# Refining an antibody interface against a putative zinc-binding protein

The starting design is an antibody Fv that sits against the C-terminal helix of a putative zinc-binding protein from an Omnitrophica bacterium. All structures and binding effects described here are computed predictions, not experimental measurements.

Target: MPIGNGETLIFTCAGASHVGQAANQAGVQLMHQQDGSLFCLAALTAEIPEKTARTRAAGVLVAIDGCEDHCCRRALERAGFVPSVHVVATDIGILKKPDKPHMGEDVHRIVQKVQAGLHALVR

Starting design: VH: QVHLQQSGAELLRPGTSVKMSCKASGYTSALQVGGWTKQRPGHGLEWIGDILLSSPHTNYNEKFKGKATLTADKSSSTAYMQFSSLTSEDSAIYYCARGYLDKRTGENSEYWGQGTSVTVSS VL: DIILTQDELSNPVTSGESVSISCRSSKSLVTSNGKTKLNWFLQRPGQSPQLLIYLASKRFSGVSDRFSGSGSGTDFTLEISRVKAEDVGVYYCQQTLENPLTFGGGTKLEIK

Backbone model:
């Protein structure tokens, strides 16, 4: 049994919009960079026991939303979880409907904002 | 118990660089922040910056930007600070600290290393 | 930068008595969610700083209940009851609200 191990679980908006896709891709990038584990939001709303238990045991919960609807955060809260870090792509100036989108730049900005949030959480 | 071990004392010439280390052992959470603080007689405690070991994401005191470079190795739980272009004003004791979000209590914790003495002779 | 001001103690303290150490901040240290980002440290002679109090009033693990922190906004107090020889050293407050993190100038505690 791990002692003192606090997982960081990352949940994202999976919407079809630019900002929803950027949120999801940021979650994938954070996982690849080992900043946390990308986790299934739908499993919590479906009340899957193993995944719910793992979420309850986590030390840090990250929610990444694309827009002001806050779908990811609201779904977590309905499942009984309050995110430790919440980032919304539109709050940091990423456009819902960019004329010439550059997904990589938007994803990078979201990743950096999540990292800053994690850093501040320990302070 | 968490223990922080810093690298040994350094005697250096002006204009050179130094890289100090700070290794943590004991129970650790998934989130760790390594901080660095300078102490000179008559100047109190002066924060240099900190680093989120997992990312890494860094914050620097503006006074030390370009001077200090913070890096980390998460697998060994070791934080590093490199100082460049040393002058006599860099002679000081440099402390590392490691902050945690404690999973068991949800409380913050912070431990300090023993300090690394740096002397820059002119 | 947030400036933290600590007063000097005017006289050495008698062992067994209580002492109060003040810290004043140039800016409120309360976050939007109500956390007060003020720490207290003790640096004993020849040793590194050690955390005593965080979030203005919470004792760090292993710290004696003779230490208590209080205050809100900009004015903070560290209270030490039944002062012992092991309490000798310099006490620092630190703010962690915003970069750069800053420390007070320190308050030296001596026992007569």
């Amino acid at each position: 049994m791990p002692i003192g191990n606090g997982e960081t679980l990352i949940f994202t908006c999976a919407g079809a919009s630019h900002v929803g896709q950027a949120a999801n891709q940021a979650g994938v990038q954070l996982m690849h960079q080992q900043d946390g584990s990308l986790f299934c939001l739908a499993a919590l709303t479906a009340e899957i026991p193993e995944k719910t238990a793992r979420t309850r045991a986590a030390g840090v919960l990250v929610a990444i939303d694309g827009c002001e609807d806050h779908c990811c955060r609201r779904a977590l809260e309905r499942a009984g979880f309050v995110p430790s870090v919440h980032v919304v792509a539109t709050d940091i100036g990423i456009l819902k409907k960019p004329d010439k989108p550059h997904m990589g730049e938007d994803v990078h900005r979201i990743v950096q904002k999540v990292q800053a949030g994690l850093h501040a959480l320990v302070r | 118990q968490v223990h922080l071990q810093q690298s040994g004392a350094e005697l250096l010439r002006p204009g050179t660089s130094v890289k100090m280390s700070c290794k943590a052992s004991g129970y650790t959470s998934a989130l760790q922040v390594g901080g660095w603080t300078k102490q000179r007689p008559g100047h109190g405690l002066e924060w240099i910056g900190d680093i989120l070991l997992s990312s890494p994401h860094t914050n620097y005191n503006e006074k030390f930007k370009g001077k200090a470079t913070l890096t980390a190795d998460k697998s060994s739980s070791t934080a590093y600070m490199q100082f460049s272009s040393l002058t006599s004003e860099d002679s000081a004791i440099y402390y590392c600290a490691r902050g945690y979000l404690d999973k068991r209590t949800g409380e913050n914790s912070e431990y300090w290393g023993q300090g690394t003495s740096v002397t820059v002779s002119s | 930068d947030i400036i933290l001001t600590q007063d000097e103690l005017s006289n050495p303290v008698t062992s067994g008595e209580s002492v109060s150490i003040s810290c004043r901040s140039s800016k409120s240290l309360v976050t939007s969610n109500g956390k007060t980002k003020l720490n207290w440290f003790l640096q004993r002679p020849g040793q590194s700083p050690q955390l005593l109090i965080y979030l203005a009033s919470k004792r760090f693990s292993g710290v004696s209940d003779r230490f208590s922190g209080s205050g809100s906004g900009t004015d903070f107090t560290l209270e030490i009851s039944r002062v012992k020889a092991e309490d000798v050293g310099v006490y620092y407050c630190q703010q962690t609200l915003e970069n750069p993190l800053t420390f007070g100038g320190g308050t030296k505690l001596e026992i007569k």

Numbering is sequential along each chain. Antibody residues carry the label VH or VL, and unlabelled residues belong to the target.

VH Leu31, VH Val33 and VH Leu52 cover a patch formed by Leu118, His119 and Val122. VH Asp50, VH His57 and VH Asn59 hydrogen-bond to His119, while the terminal Arg123 forms a salt bridge with VH Asp50 and also meets VL. In CDR-H3, VH Leu101 rests on Leu121, and VH Lys103 reaches Asn5 and Gly6 in the target's N-terminal loop.

Each variant is made from, and compared with, the best design so far, called the reference.

## The C-terminal helix and its surroundings

VH A30T+G99M has higher predicted affinity and becomes the reference. VH Ala30 grazes Gly4 and Gly6, whereas threonine finds no steady partner, and VH position 99 only brushes Val122 with either residue. VH Leu52 also loses Leu118. These contacts do not explain the gain.

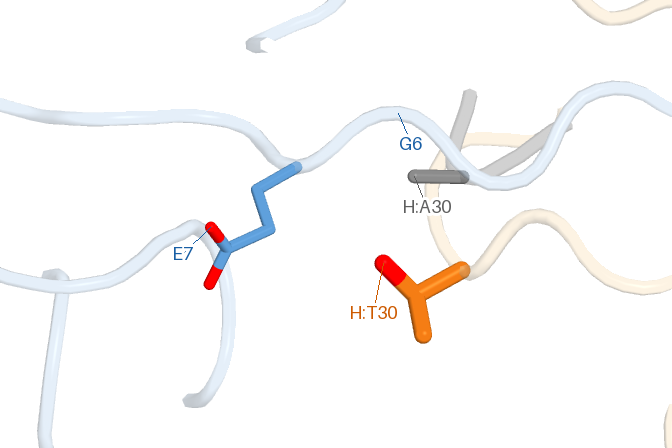
VH A30T is shown near Gly6 and Glu7, with the old side chain gray, the new one orange and target residues blue. Here and below, any dashes link polar atoms that lie close in one sampled model; the description keeps to bonds found in a majority of the models.

With VH L52H+R104V, predicted affinity is far lower. In the reference, VH Leu52 lies against Gln115 and His119, and VH Arg104 skims Pro2. The variant cannot be placed reliably, so its contacts are unknown and neither mutation can be singled out.

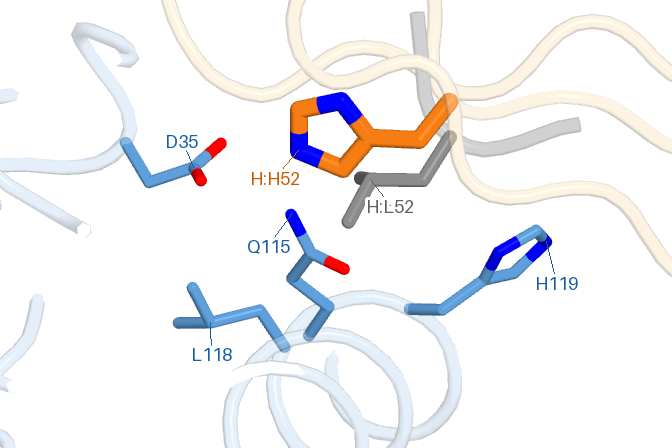
VH L52H is shown with Asp35, Gln115, Leu118 and His119.

VH L101Y leaves predicted affinity about the same and is not kept. Tyrosine preserves leucine's contact with Leu121 and adds Val122, while VH Lys103 gains hydrogen bonds to the backbone of Arg56 and Ala58. Extra contacts do not automatically improve a design.

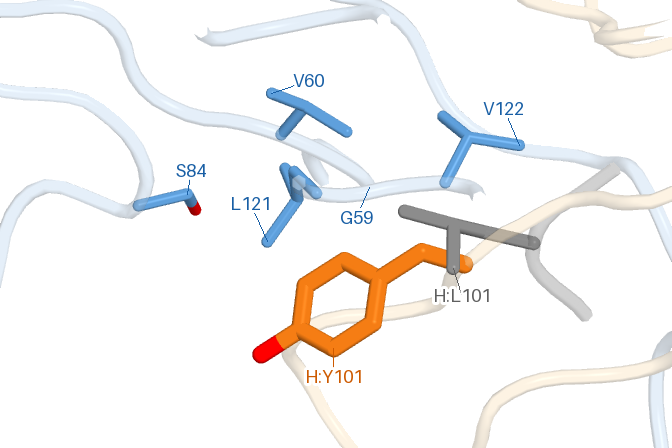
VH L101Y is shown with Val60, Leu121 and Val122.

The modelled interaction gets weaker with VH L52P+S55F. Proline retains leucine's contact with His119 but gives up Gln115. Phenylalanine spreads over Asp35, Gln115 and Leu118, where serine meets only Gln115. The pose shifts and VH Ser54 loses its hydrogen bond to Asp35, suggesting that nonpolar bulk is a poor trade beside this carboxylate.

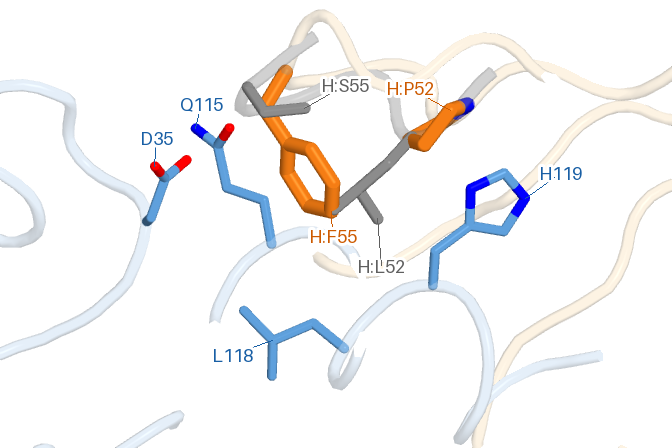
VH L52P+S55F is shown with Asp35, Gln115, Leu118 and His119.

VH T58A is expected to reduce affinity. Threonine has only marginal contact with His119, and alanine has no steady contact. So small a difference explains little, though the branched side chain may help position its neighbours.

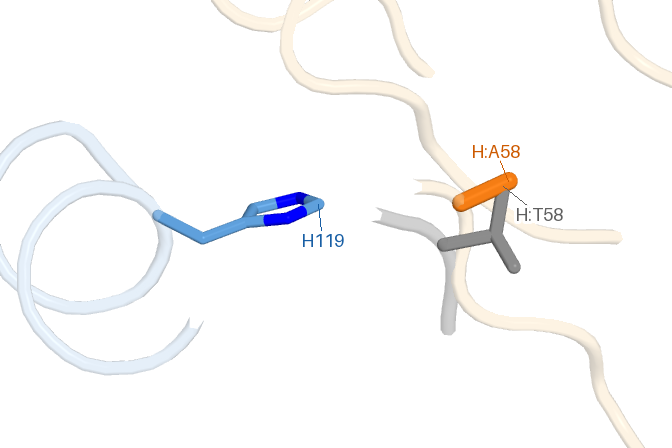
VH T58A is shown beside His119.

For VH T28H+H57I+K103F, predicted affinity is lower. VH position 28 has no steady contact either way. Isoleucine keeps Gln115 but loses histidine's contact with Ala116 and its hydrogen bonds and packing with His119. Phenylalanine extends lysine's Asn5 contact to Gly4 and Gly6, and the pose shifts. Losing polar bonds to His119 is one plausible cost.

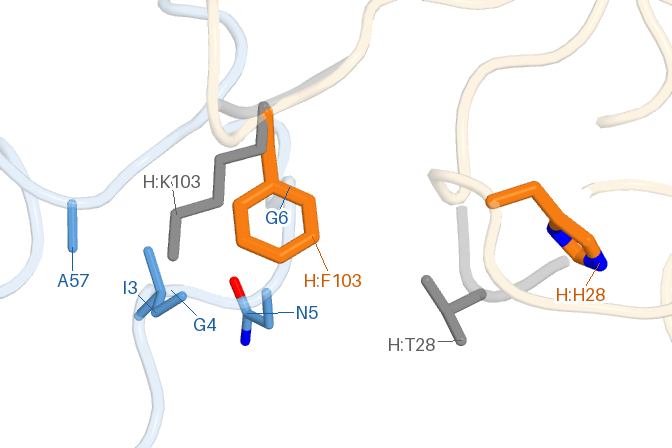
VH T28H+K103F is shown with Ile3, Gly4, Asn5, Gly6 and Ala57.

VH V33I+L101F weakens the modelled interaction. Isoleucine keeps valine's contacts with His119 and Val122 and adds Arg123. Phenylalanine gives up leucine's packing against Leu121 and only skims Asn5, Gly59 and Val122. New CDR-H1 hydrogen bonds to Ile3 and Asn5 apparently do not compensate.

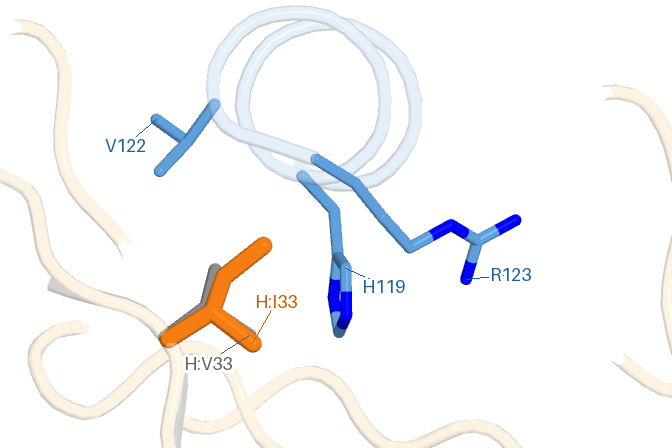
VH V33I is shown with His119, Val122 and Arg123.

VH D50Y+L101M is expected to reduce affinity sharply. It replaces the aspartate that engages both His119 and Arg123, along with the leucine on Leu121, and no dependable pose emerges. Neutral tyrosine cannot form the salt bridge, a likely cost, although methionine may contribute too.

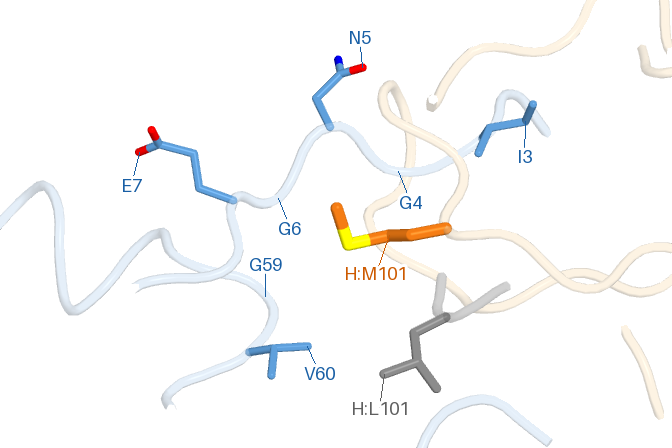
VH L101M is shown near Ile3 through Glu7, Gly59 and Val60, with the variant laid onto the reference pose.

## Between the helix and the N-terminal loop

VH T28N+N59Y+Y100F strengthens the modelled interaction and is carried forward. VH Asn28 forms a backbone hydrogen bond with Ile3 that threonine lacks. VH Tyr59 trades asparagine's hydrogen bond to His119 for packing against it, and bonds to the Gln115 backbone. VH Phe100 settles on Ile3 and Gly4, whereas tyrosine only brushes Val122.

CDR-H2 sheds some helix contacts, but VH Ser29 gains a hydrogen bond to Asn5, and VH Thr30 bonds to Asn5 and Gly6. A broader hold on the target's loop may underlie the gain.

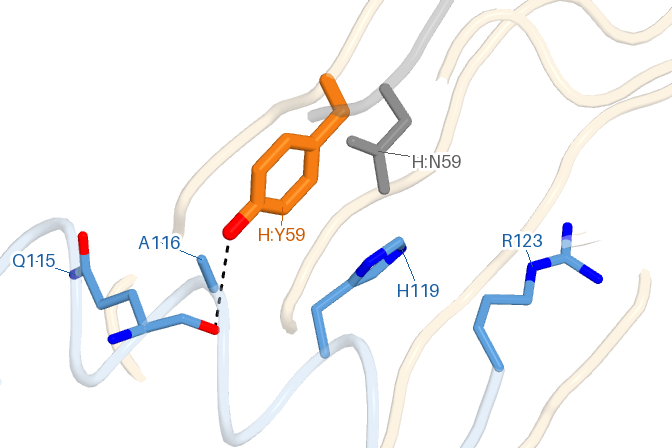
VH N59Y is shown with Gln115, Ala116, His119 and Arg123.

Predicted affinity is much lower with VH F100M+L101D. Methionine loses phenylalanine's hold on Ile3 and Gly4. Aspartate loses leucine's backbone bond to Asn5 and only grazes Leu121 and Val122, and the antibody adopts a different pose. A charge probably suits this hydrophobic patch poorly, though the lost ring may matter as well.

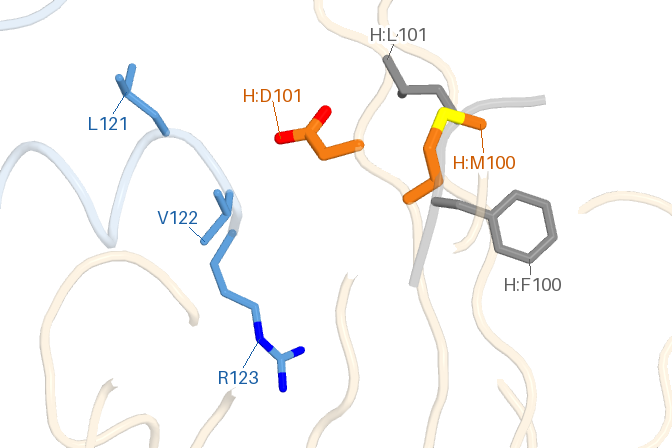
VH F100M+L101D is shown with Leu121, Val122 and Arg123, with the reference antibody laid onto the new pose.

VH L31S lowers predicted affinity. Leucine nestles against Leu118, Leu121 and Val122, with its backbone bonded to Asn5, while serine scarcely reaches Thr8 and Leu118. Neighbouring VH Thr30 also loses backbone bonds to Asn5 and Gly6. Leucine therefore seems both to fill a hydrophobic site and to steady CDR-H1.

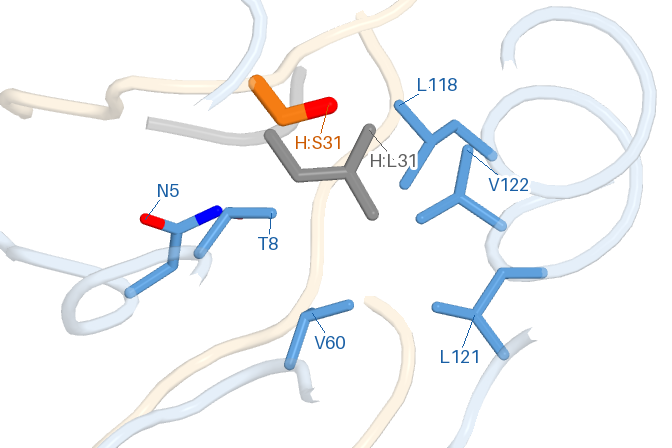
VH L31S is shown with Asn5, Thr8, Leu118, Leu121 and Val122.

With VH K103T+R104K+N108K, the modelled interaction gets weaker. VH Thr103 engages Gly59 in place of lysine's partners Gly4, Asn5, Ala57 and Ala58. VH Lys104 loses arginine's packing along Met1, Pro2 and Ile3. VH Lys108 bonds to the Arg123 backbone, where asparagine only brushes Leu121 and Val122. CDR-H1 also loses backbone bonds, so release of the N-terminal loop may outweigh the new contacts.

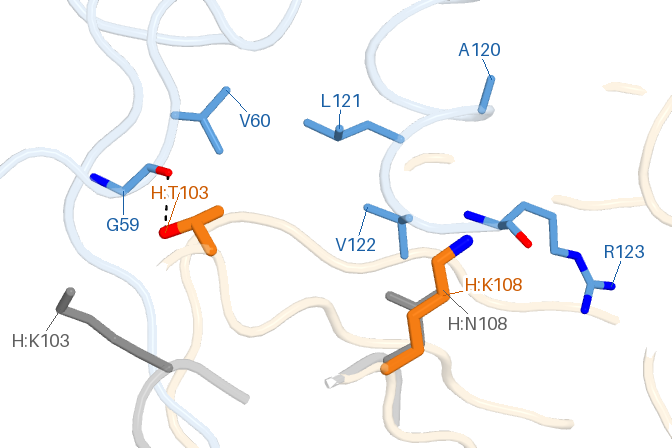
VH K103T+N108K is shown with Gly59, Leu121, Val122 and Arg123, with the reference antibody laid onto the new pose.

VH L101P is expected to enhance affinity and joins the reference. Proline keeps leucine's backbone bond to Asn5 and contact with Val122, and adds packing against Asn5. VH Asn28 gains backbone bonds to Asn5 and Gly6, while VH Thr30 swaps hydrogen bonding to Thr8 for packing. Proline restricts backbone motion and may hold CDR-H3 in a shape that suits the target's loop.

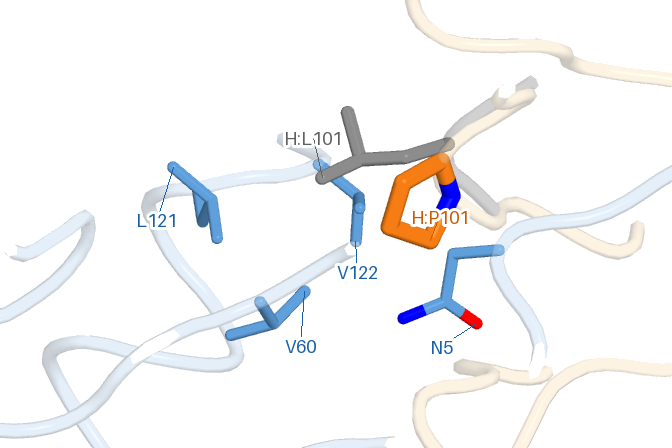
VH L101P is shown with Asn5, Val60, Leu121 and Val122.

## CDR-H2 and its neighbouring loops

VH N28T+Y59N+K103R gives lower predicted affinity. VH Thr28 keeps the backbone bonds to Ile3 and Asn5 but not Gly6. VH Asn59 hydrogen-bonds to His119 in place of tyrosine's packing. VH Arg103 retains Asn5 but loses lysine's links to Gly4, Ala57 and Gly59. Both the helix and loop contacts change, so the cost cannot be assigned to one mutation.

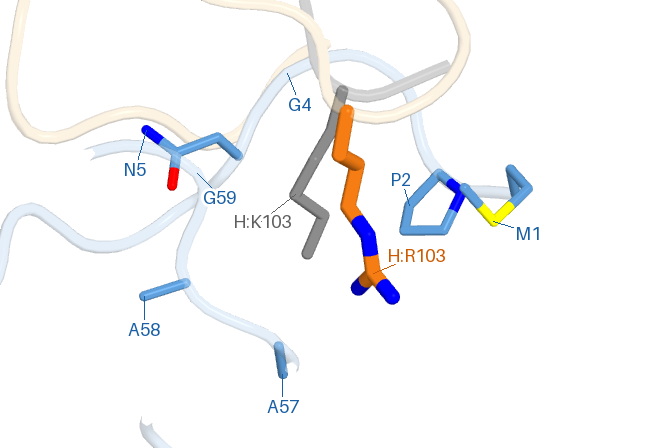
VH K103R is shown with Gly4, Asn5, Ala57 and Gly59.

The modelled interaction gets far weaker with VH Y59N+P101Y. Asparagine again replaces packing against His119 with a hydrogen bond. VH Tyr101 lies against Val60, Leu121 and Val122 but loses proline's ties to Asn5. The pose shifts, and VH Asn28 loses bonds to Ile3 and Gly6. Tyrosine was tolerated here earlier, but it may conflict with the now more closely held N-terminal loop.

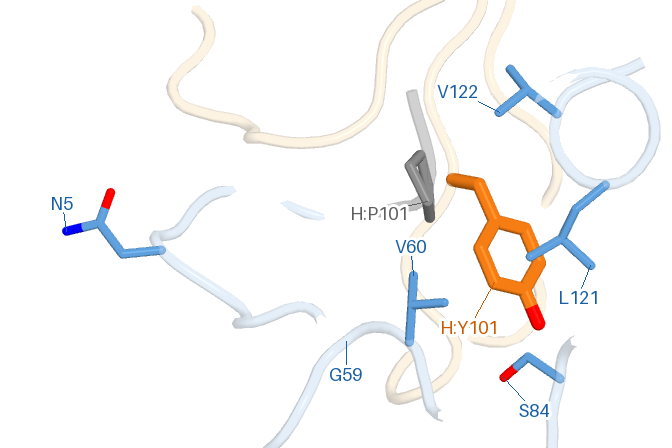
VH P101Y is shown with Asn5, Val60, Leu121 and Val122.

VH Y59N alone is expected to reduce affinity. Asparagine regains its His119 bond and nearby residues recover helix packing, but the aromatic contact disappears and VH Ser55 loses its hydrogen bonds to Asp35 and Gln115. Tyrosine may thus help seat CDR-H2. The drop is smaller than with VH Y59N+P101Y, implying that replacing proline carries its own cost.

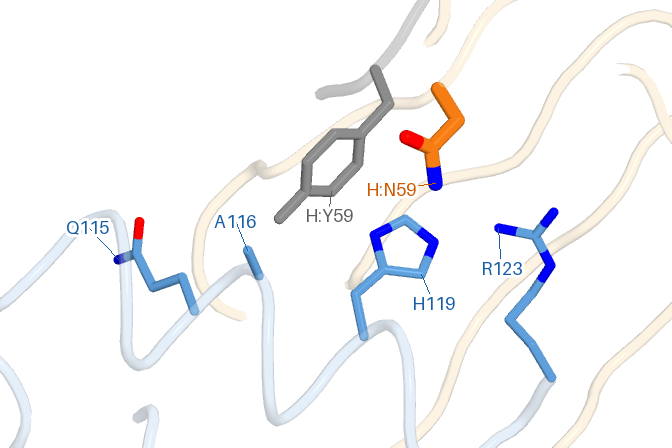
VH Y59N is shown with Gln115, Ala116, His119 and Arg123.

For VH S29N+S55Y, predicted affinity is far lower. VH Asn29 loses serine's hydrogen bond to Asn5 and only skims Asn5 and Gly6. VH Tyr55 rests on Gln33, giving up serine's bonds to Asp35 and Gln115. Contacts with Ile3 are lost elsewhere too. Small hydroxyl side chains may fit these sites better, though the mutations' effects are not separated.

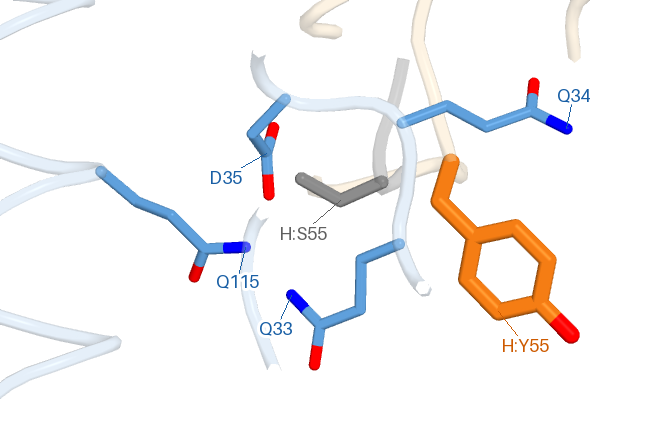
VH S55Y is shown with Gln33, Gln34, Asp35 and Gln115.

## The interface as a whole

The best design is VH T28N+A30T+N59Y+G99M+Y100F+L101P, with VL unchanged. Its predicted affinity is far higher than the starting design's, and its interface is modelled with confidence.

Best design: VH: QVHLQQSGAELLRPGTSVKMSCKASGYNSTLQVGGWTKQRPGHGLEWIGDILLSSPHTYYNEKFKGKATLTADKSSSTAYMQFSSLTSEDSAIYYCARMFPDKRTGENSEYWGQGTSVTVSS VL: DIILTQDELSNPVTSGESVSISCRSSKSLVTSNGKTKLNWFLQRPGQSPQLLIYLASKRFSGVSDRFSGSGSGTDFTLEISRVKAEDVGVYYCQQTLENPLTFGGGTKLEIK

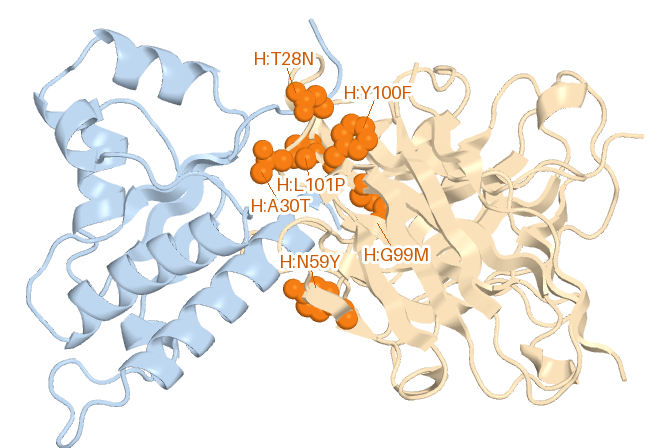
The whole complex is shown with the target pale blue, the antibody pale orange and side chains that differ from the start as orange spheres.

The predictions favor a binder that holds both ends of the target chain. At the C-terminal end, they favor hydrophobic VH Leu31 against Leu118 and Val122, and aromatic VH Tyr59 against His119. Rigid VH Pro101 links Val122 to Asn5 in the N-terminal loop. Single mutations support all three choices, as well as keeping VH Thr58.

Combined mutations point less directly to acidic VH Asp50 beside His119 and Arg123, polar VH His57 on the helix, and small, hydrogen-bonding VH Ser29 and VH Ser55. Along the N-terminal loop, they suggest backbone pairing with CDR-H1, aromatic VH Phe100, and the long side chains of VH Lys103 and VH Arg104.

The models disfavor a small polar residue at VH position 31 or 59, as well as combinations that put bulky rings at VH position 50 or 55, place a negative charge at VH position 101, or buy new contacts by releasing the N-terminal loop.